The target is Mini-ribonuclease 3 from a Clostridiaceae bacterium.

Target sequence: MVKTLDLPISTLAYIGDAVYELQIRLSLLKSCPAKAGPLHSEVIKLVNAEAQAEALQLVLPFLTESESQIVKRAANQSVPSARNVDPADYRQATAFEALIGYLYLEEDFERLFDILSKANPDIEFNGSGTI

Starting minibinder sequence: SSLEKEFERRMKKLRAMIAKIKKIPIPKPVDKRVLGKKYRLMEVAIEKGNEKLAEKAYRRLVRVKPELKGEFKELFEYAKKLVKLRKRIAKANQ

In silico complex, binder last:
């Protein structure tokens, strides 16, 4: 089997995108019992590329060597020129999602929630629904 | 060092400025979370000695809550002084 660390950045980010959005959706559901439409608009404010790039900046000081390797690999990827987002934000958001995907696939859920909390100082996460 | 002690004293004041701003009511809970992340980003920018990152945090704060531009400007002006002090400390340690 391919080691998680050796998976393509795009694969890690693909998984991380889903994991992160799930955790943000769950956190907001507790404080916002709105219908899915209004909930979705609030979730977007927290999971867009800008927000994820900021999340990465907040966790960088705490990364392990393996986690730093993921982020470094993601930083070397090209950014599609057709996107309507700051290229630096896109690269950092991809790195953040890859980090989340890596931790999830390693099943290191304690570390995953530690990173989520450091990335989002005003959001309370719990483990329900992650597994 | 005396510079590091001064940096910590001024960081305490910056955090107090942030705490004072946080007492101003924010109607939408999600906006409070968005702003909170940007205050942390400004602190990270200071720790890195990165004025461009501090300015980015300031611009994003104002975009989220234009009504507080005055408070955010005061915070940013103080943060710039801390960025300069952080750079001086880093250079002195080389």
């Amino acid at each position: 089997m391919v080691k998680t660390l050796d998976l393509p950045i795009s694969t890690l980010a693909y998984i991380g995108d889903a994991v992160y959005e799930l955790q943000i959706r769950l956190s907001l559901l507790k404080s916002c019992p709105a219908k899915a439409g209004p909930l979705h608009s609030e979730v977007i404010k927290l999971v867009n590329a800008e927000a994820q790039a900021e999340a990465l900046q907040l966790v960088l000081p705490f990364l392990t060597e393996s986690e730093s390797q993921i982020v470094k690999r993601a930083a070397n990827q090209s950014v599609p020129s057709a996107r309507n987002v700051d290229p630096a934000d896109y690269r950092q958001a991809t790195a953040f999602e890859a980090l989340i995907g890596y931790l999830y696939l390693e099943e290191d859920f304690e570390r995953l929630f530690d990173i989520l909390s450091k990335a989002n100082p005003d959001i309370e996460f719990n483990g329900s629904g992650t597994i | 060092s005396s510079l590091e002690k001064e940096f910590e004293r001024r960081m305490k004041k910056l955090r107090a400025m942030i705490a004072k701003i946080k007492k101003i009511p924010i109607p939408k809970p999600v906006d409070k979370r968005v702003l909170g992340k940007k205050y942390r980003l400004m602190e990270v920018a200071i720790e890195k000695g990165n004025e461009k990152l501090a300015e980015k945090a300031y611009r994003r704060l104002v975009r989220v809550k234009p009504e507080l531009k005055g408070e955010f400007k005061e915070l940013f002006e103080y943060a710039k002084k801390l960025v300069k002090l952080r750079k001086r400390i880093a250079k002195a340690n080389q």

All structures and outcomes here are computed predictions of the interface, and none has been checked by experiment.

## Step 1: K38N

K38, on the binder's second helix, lies against target E54 and forms salt bridges with both E50 and E54. With asparagine in its place, the design comes out far behind in the prediction, and the binder has no reliable placement on the target. Asparagine is short and neutral, so the likely cost is the loss of a positive charge that can reach this acidic patch. The baseline keeps K38.

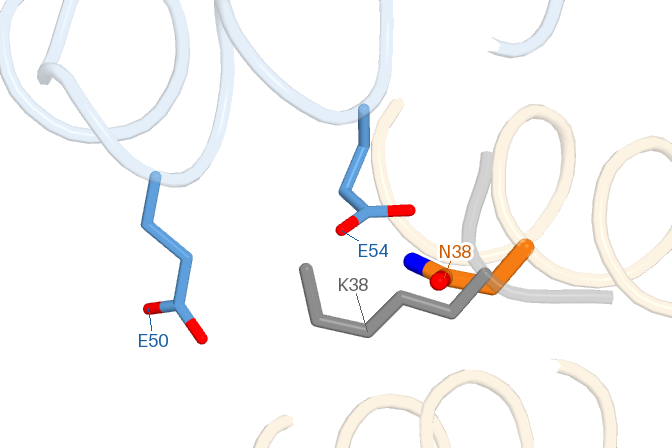
K38N, with the old side chain in gray, the new one in orange, and target E50 and E54 in blue. Each close-up shows one of several predicted models, with close polar atoms joined by dashes; only those that persist from model to model count as bonds in the text.

## Step 2: R40L

On the same helix, binder R40 rests against target L58. Its mutation to leucine gives a much poorer predicted binder, for which the model settles on no dependable pose. Pairing leucine with leucine may look reasonable, but arginine offers a longer aliphatic stem and a charged tip that can stay in water. This position may need that combination. R40 stays.

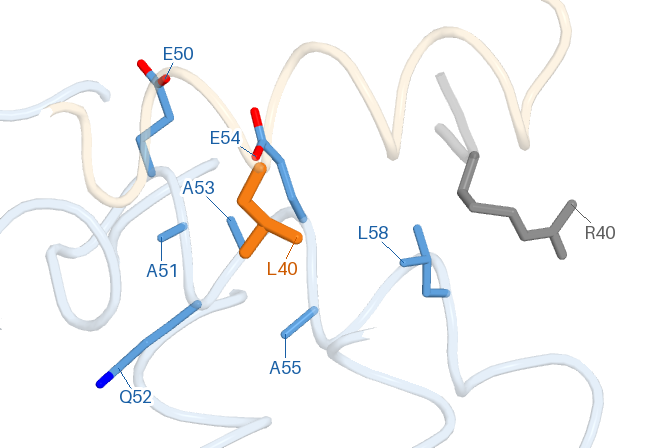
R40L laid onto the earlier design's pose, with target residues including A51, E54 and L58.

## Step 3: K56Y

K56, on the binder's third helix, only grazes target D86. When it becomes tyrosine, the modelled interface improves greatly. The new ring lies against target E54 and Q57, which binder L41 also contacts, so it probably widens an existing patch of packing. Elsewhere, binder R33 gains a salt bridge to target E42 and binder K37 reaches target L58, while their respective hydrogen bonds to target S31 and N120 disappear. K56Y is carried into the baseline.

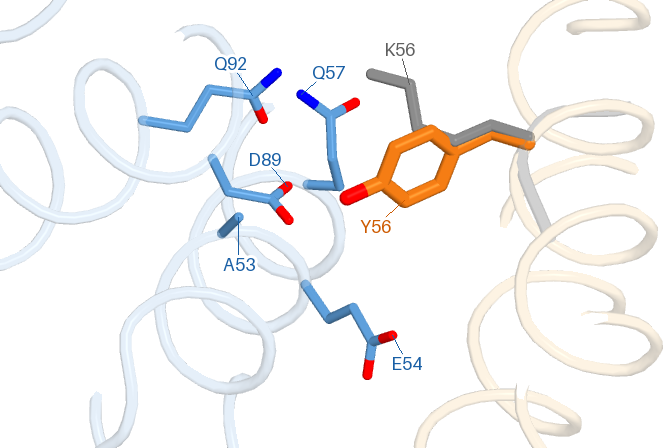
K56Y, with the old binder laid onto the new pose, near target A53, E54, Q57, D89 and Q92.

## Step 4: L61M

This mutation puts methionine at binder L61, a third-helix residue with no persistent contact to the target. The variant ranks far lower. M61 makes no lasting contact either, although binder K48 leaves target F62 and binder R33 picks up target I123. Direct contacts do not explain the drop; one possibility is that leucine supports the binder's own helix packing. The baseline retains L61.

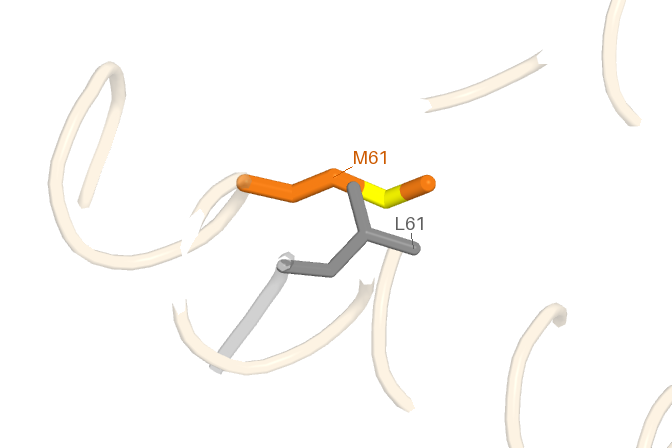
L61M, with no target residue close enough to be drawn.

## Step 5: R33I

Binder R33, early in the second helix, touches target L46 and D122 and forms a salt bridge with E42, while sitting near the like charge of target K45. Isoleucine here comes out behind in the prediction. I33 contacts target L46 and I123, but the salt bridge and the D122 contact are gone. Removing the possible repulsion from K45 does not seem to compensate, perhaps because a short, branched side chain covers too little of this surface. R33 is kept.

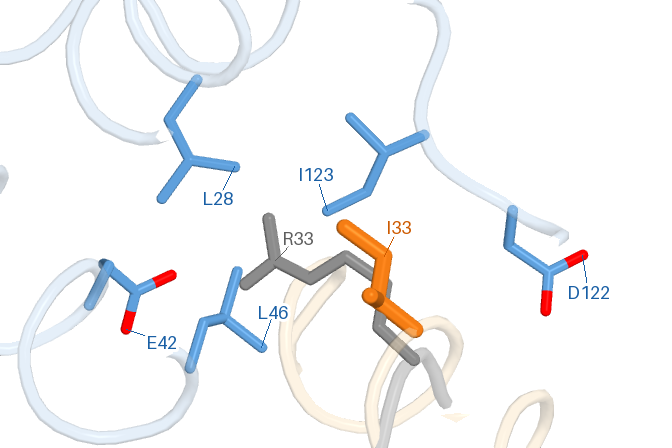
R33I beside target L28, E42, L46, D122 and I123.

## Step 6: K22R

K22 belongs to the binder's first helix and has no stable contact with the target. Swapping it for arginine leaves the ranking essentially unchanged. R22 just brushes target D122, and a marginal contact from a residue of the same charge presumably adds little. The mutation is not carried forward.

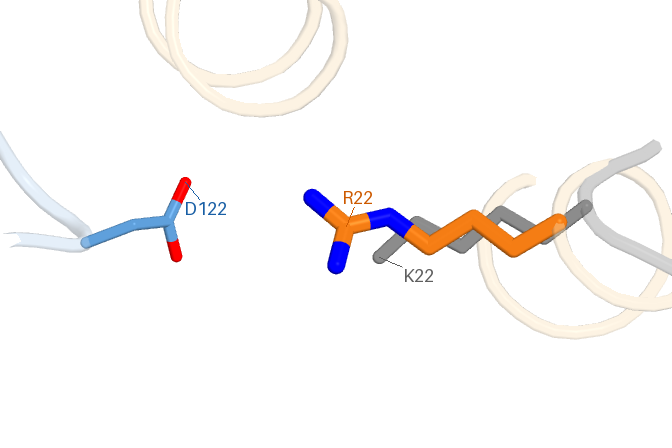
K22R and target D122.

## Step 7: V34R

Binder V34, in the second helix, makes only glancing contact with target K45. With arginine there, the modelled interface deteriorates sharply. R34 skims target K45 and L46 without settling against either, and binder D31 loses its salt bridge and packing with K45. A plausible reading is that a bulky positive group beside the target's lysine disturbs that pairing and offers little in return. V34 remains in the baseline.

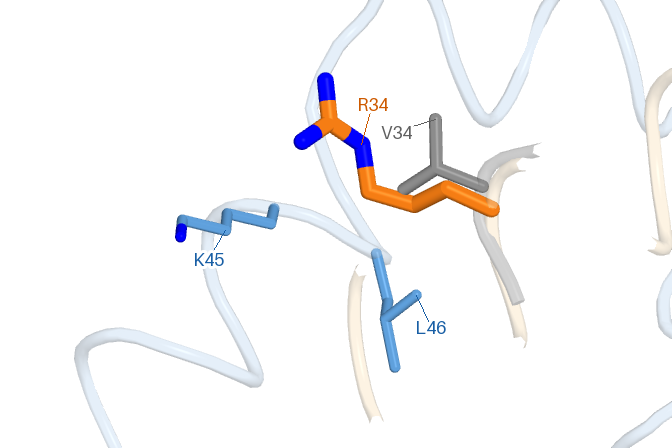
V34R next to target K45 and L46.

## Step 8: K48L

Farther along the second helix, binder K48 lies against target P61 and F62 in the baseline. The leucine variant is a far poorer predicted binder. No trustworthy pose emerges, so there are no new contacts to interpret. Although both target partners are nonpolar, lysine may suit them because its long chain can reach them while its amino group stays solvated. The baseline holds on to K48.

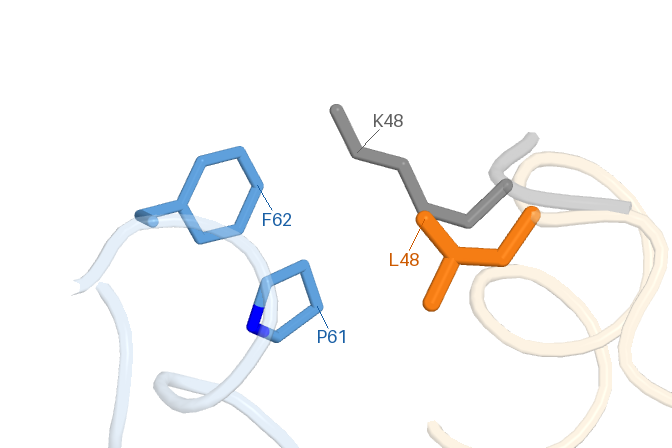
K48L with target P61 and F62.

## Step 9: D31K

D31 sits in the binder loop leading into the second helix, where it touches target K45 and forms a salt bridge with it, close to the like charge of target E42. Reversing its charge with lysine puts the design far behind in the prediction. K31 finds no consistent partner, and the salt bridge from binder R33 to target E42 is also lost, as is the contact of binder K48 with target F62. Attraction to K45 appears to matter more than any repulsion from E42. D31 stays.

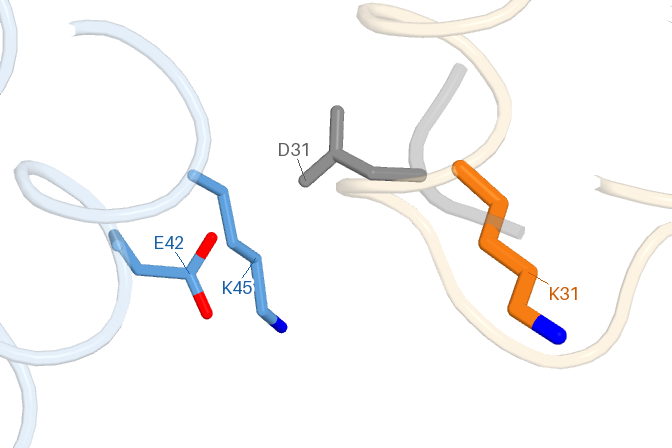
D31K near target E42 and K45.

## Step 10: F7L

Binder F7, in the first helix, has no sustained contact with the target. Changed to leucine, it gives a design about level with the baseline in the prediction. L7 is likewise out of contact, and one hydrophobic residue can probably stand in for the other here. The baseline continues with F7.

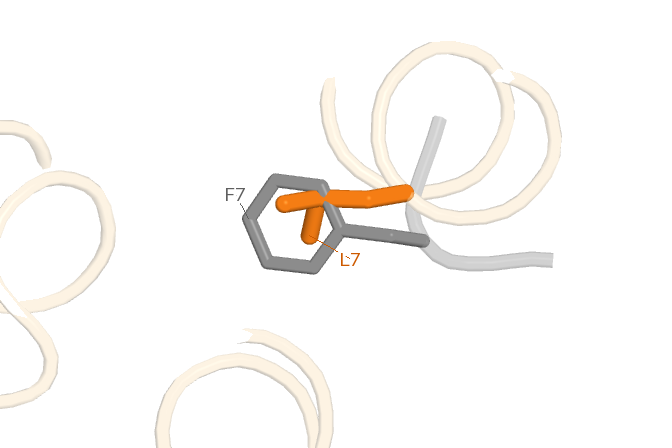
F7L, with no target residue near enough to appear.

## Step 11: K37N

In the second helix, binder K37 donates a hydrogen bond to the backbone of target A51 and lies along target E54 and L58. The design ranks much lower with asparagine at this position. N37 keeps only the L58 contact, and binder R33 comes away from target D122. A polar amide may be a poor neighbour for the target's leucine, since it would shed water without finding a hydrogen-bond partner. The mutation is dropped.

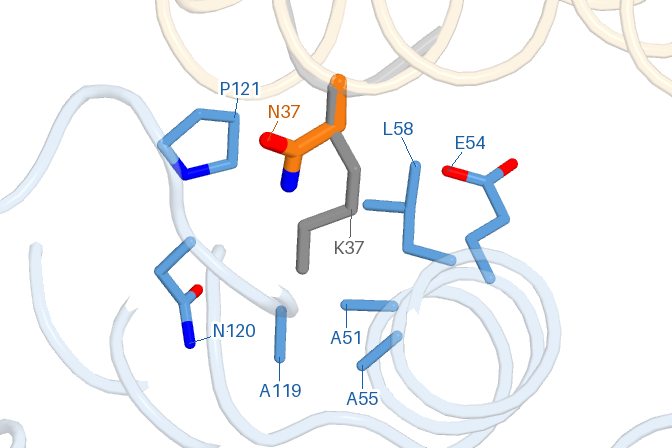
K37N among target residues including A51, E54, L58 and N120.

## Step 12: K37V

Valine now replaces the same binder lysine, which bonds to the target A51 backbone and touches E54 and L58. This variant comes out ahead in the prediction. V37 contacts only target L58, and binder L53 loses its contact with target Q57. Asparagine has the same partner and the opposite outcome, so the contacts alone do not explain the difference. The likelier cause is chemistry: a compact, nonpolar side chain can sit against L58 without burying a polar group. K37V joins K56Y in the baseline.

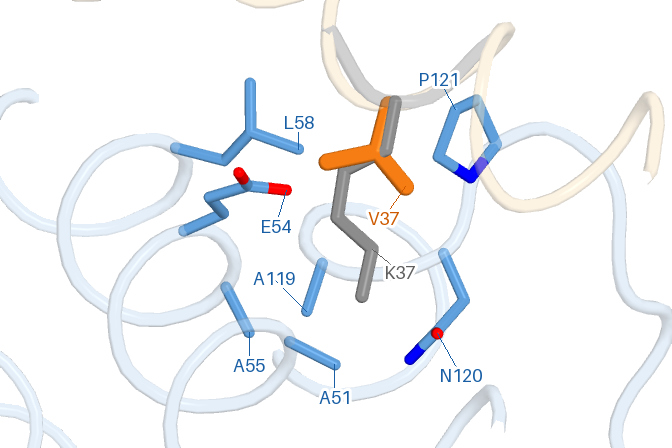
K37V among target residues including A51, E54, L58 and N120.

## Step 13: R33Y

In the current baseline, binder R33 touches target L28, L46 and D122, pairs with E42 and lies near K45. Mutating it to tyrosine makes no appreciable difference to the ranking. The pose shifts, and Y33 keeps the contacts with target L28, L46 and D122, adds I123 and forms a hydrogen bond to S31. Binder K22 also gains a salt bridge to target D122.

These gains may offset the lost E42 bridge. Taken with R33I, the result suggests that reach and a polar tip matter more here than the charge itself. The baseline stays with R33.

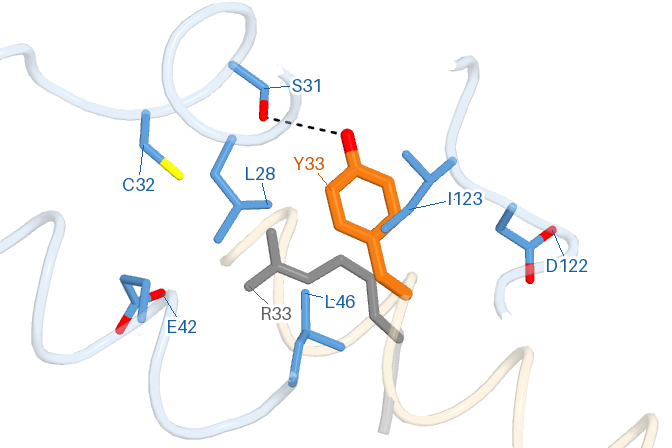
R33Y with target residues including L28, S31, E42, L46, D122 and I123.

## Step 14: L41S

Binder L41 sits in the middle of the second helix, against target E54, Q57 and L58. Serine in its place makes a much poorer predicted binder, with no well-defined position on the target. A small polar side chain probably leaves a gap at the centre of the interface, and serine is also less favorable in a helix. L41 is retained.

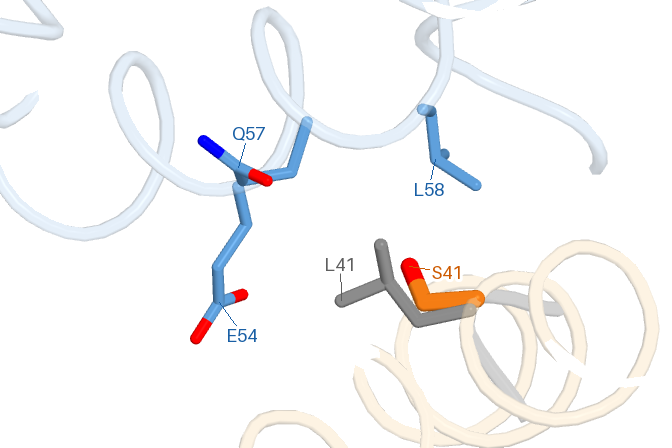
L41S laid onto the earlier design's pose, with target E54, Q57 and L58.

## Step 15: V37L

Binder V37, which rests on target L58, is lengthened to leucine. The modelled interface deteriorates markedly. L37 makes only faint contact with target A51, E54, L58, A119, N120 and P121, and binder R33 loses target D122. Hydrophobicity alone is evidently not enough. Leucine's branched end may fit badly in a space that accepts compact valine and, less well, a flexible lysine. The baseline keeps V37.

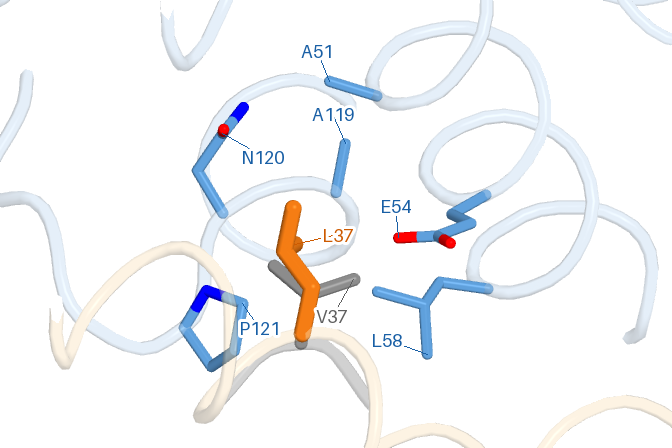
V37L with target A51, E54, L58, A119, N120 and P121.

## Step 16: D31L

This step places leucine at binder D31, the loop residue that pairs with target K45 near E42. The variant ranks lower. L31 holds no regular contact with the target, binder R33 loses its bridge to target E42, and binder V37 comes off target L58. Both a positive and a nonpolar replacement trail aspartate, which supports the idea that its pairing with K45 helps position this end of the binder. D31 is kept.

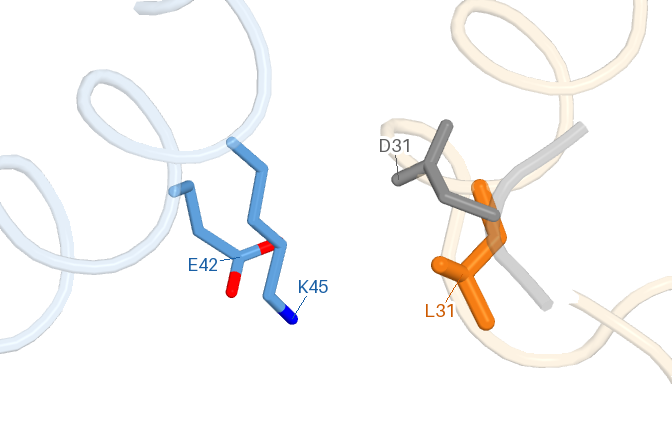
D31L near target E42 and K45.

## Step 17: R40A

Binder R40 now lies against both L58 and P121 of the target. Trimmed to alanine, it leaves the design well behind in the prediction. A40 still touches L58 but no longer reaches P121, and the salt bridge between binder R33 and target E42 disappears. With leucine also faring badly, the position seems to need arginine's length, its charge or both; these variants do not separate the two. R40 remains.

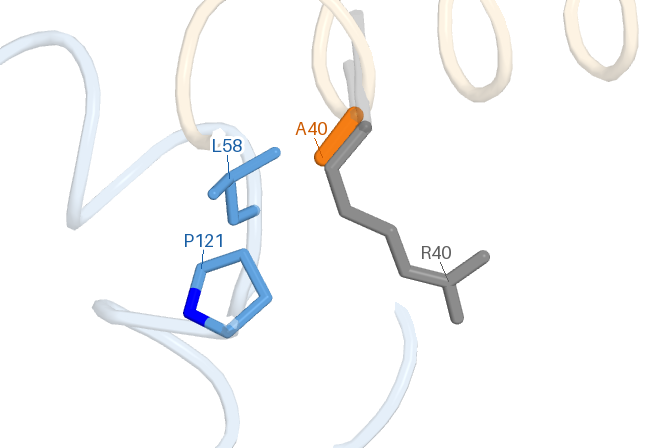
R40A beside target L58 and P121.

## Step 18: Y56K

Binder Y56, whose ring lies against target E54 and Q57, is returned to the starting lysine. The result ranks far lower. K56 has no enduring contact with the target, and the binder also loses the packing of D31 on target K45 and the bridge from R33 to target E42. This mirrors step 3 and suggests that the ring's packing matters with either lysine or valine at binder position 37. Y56 stays in the baseline.

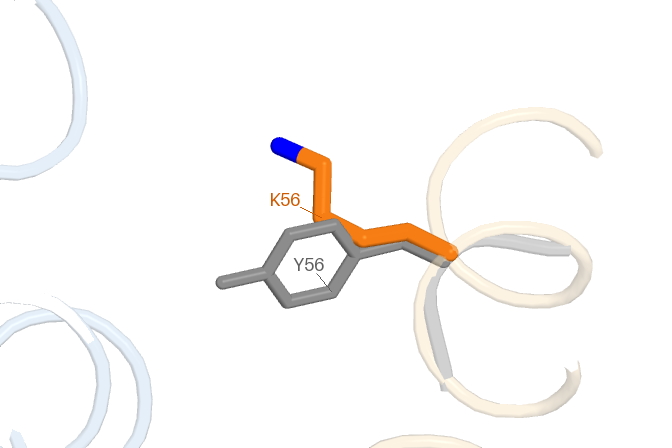
Y56K, with the old binder laid onto the new pose and no target residue close enough to be drawn.

## The overall best design

The best design is the baseline set in step 12, which carries K56Y and K37V. It is a far better predicted binder than the start, and its interface is modelled with confidence.

Final sequence: SSLEKEFERRMKKLRAMIAKIKKIPIPKPVDKRVLGVKYRLMEVAIEKGNEKLAEYAYRRLVRVKPELKGEFKELFEYAKKLVKLRKRIAKANQ

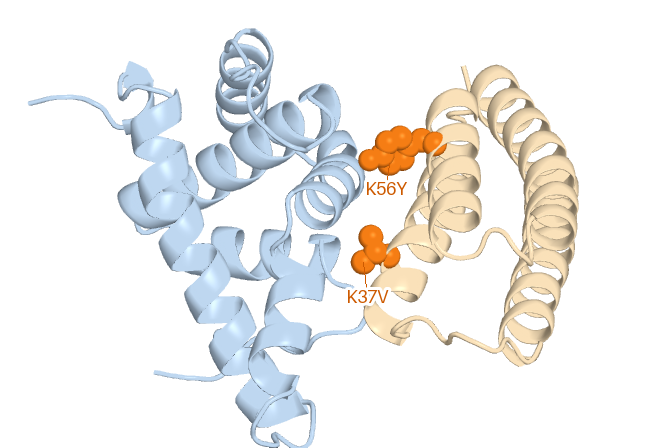
The whole final complex, with the target in pale blue, the binder in pale orange, and the side chains changed by K37V and K56Y as orange spheres.

## What the predictions favor

The predictions favor a binder that covers target E54, Q57 and L58 with closely fitting side chains: leucine at binder position 41, a tyrosine ring at 56 and a small nonpolar valine at 37. Size and polarity both seem to count at 37, where asparagine and leucine each rank far below their baselines.

Around that centre, they favor complementary charges and long side chains. Binder K38 pairs with target E54, and binder D31 with target K45. Binder R60 bridges to target E54 and D89, and binder R63 to target E50, though no mutation tests either arginine. Binder R40 reaches target L58 and P121, and binder K48 reaches target P61 and F62. Position 33 does best with a large side chain bearing a polar end, with arginine and tyrosine ranking about equally.

The changes to avoid, on these predictions, are removing the binder's charges at 31 or 38, making 41 small and polar, putting lysine at 56, and placing arginine at 34 beside target K45. Binder L61 is best left alone despite its lack of steady target contact. Shorter nonpolar residues at 33, 40 and 48 rank lower in every case tried, even though those positions touch nonpolar parts of the target.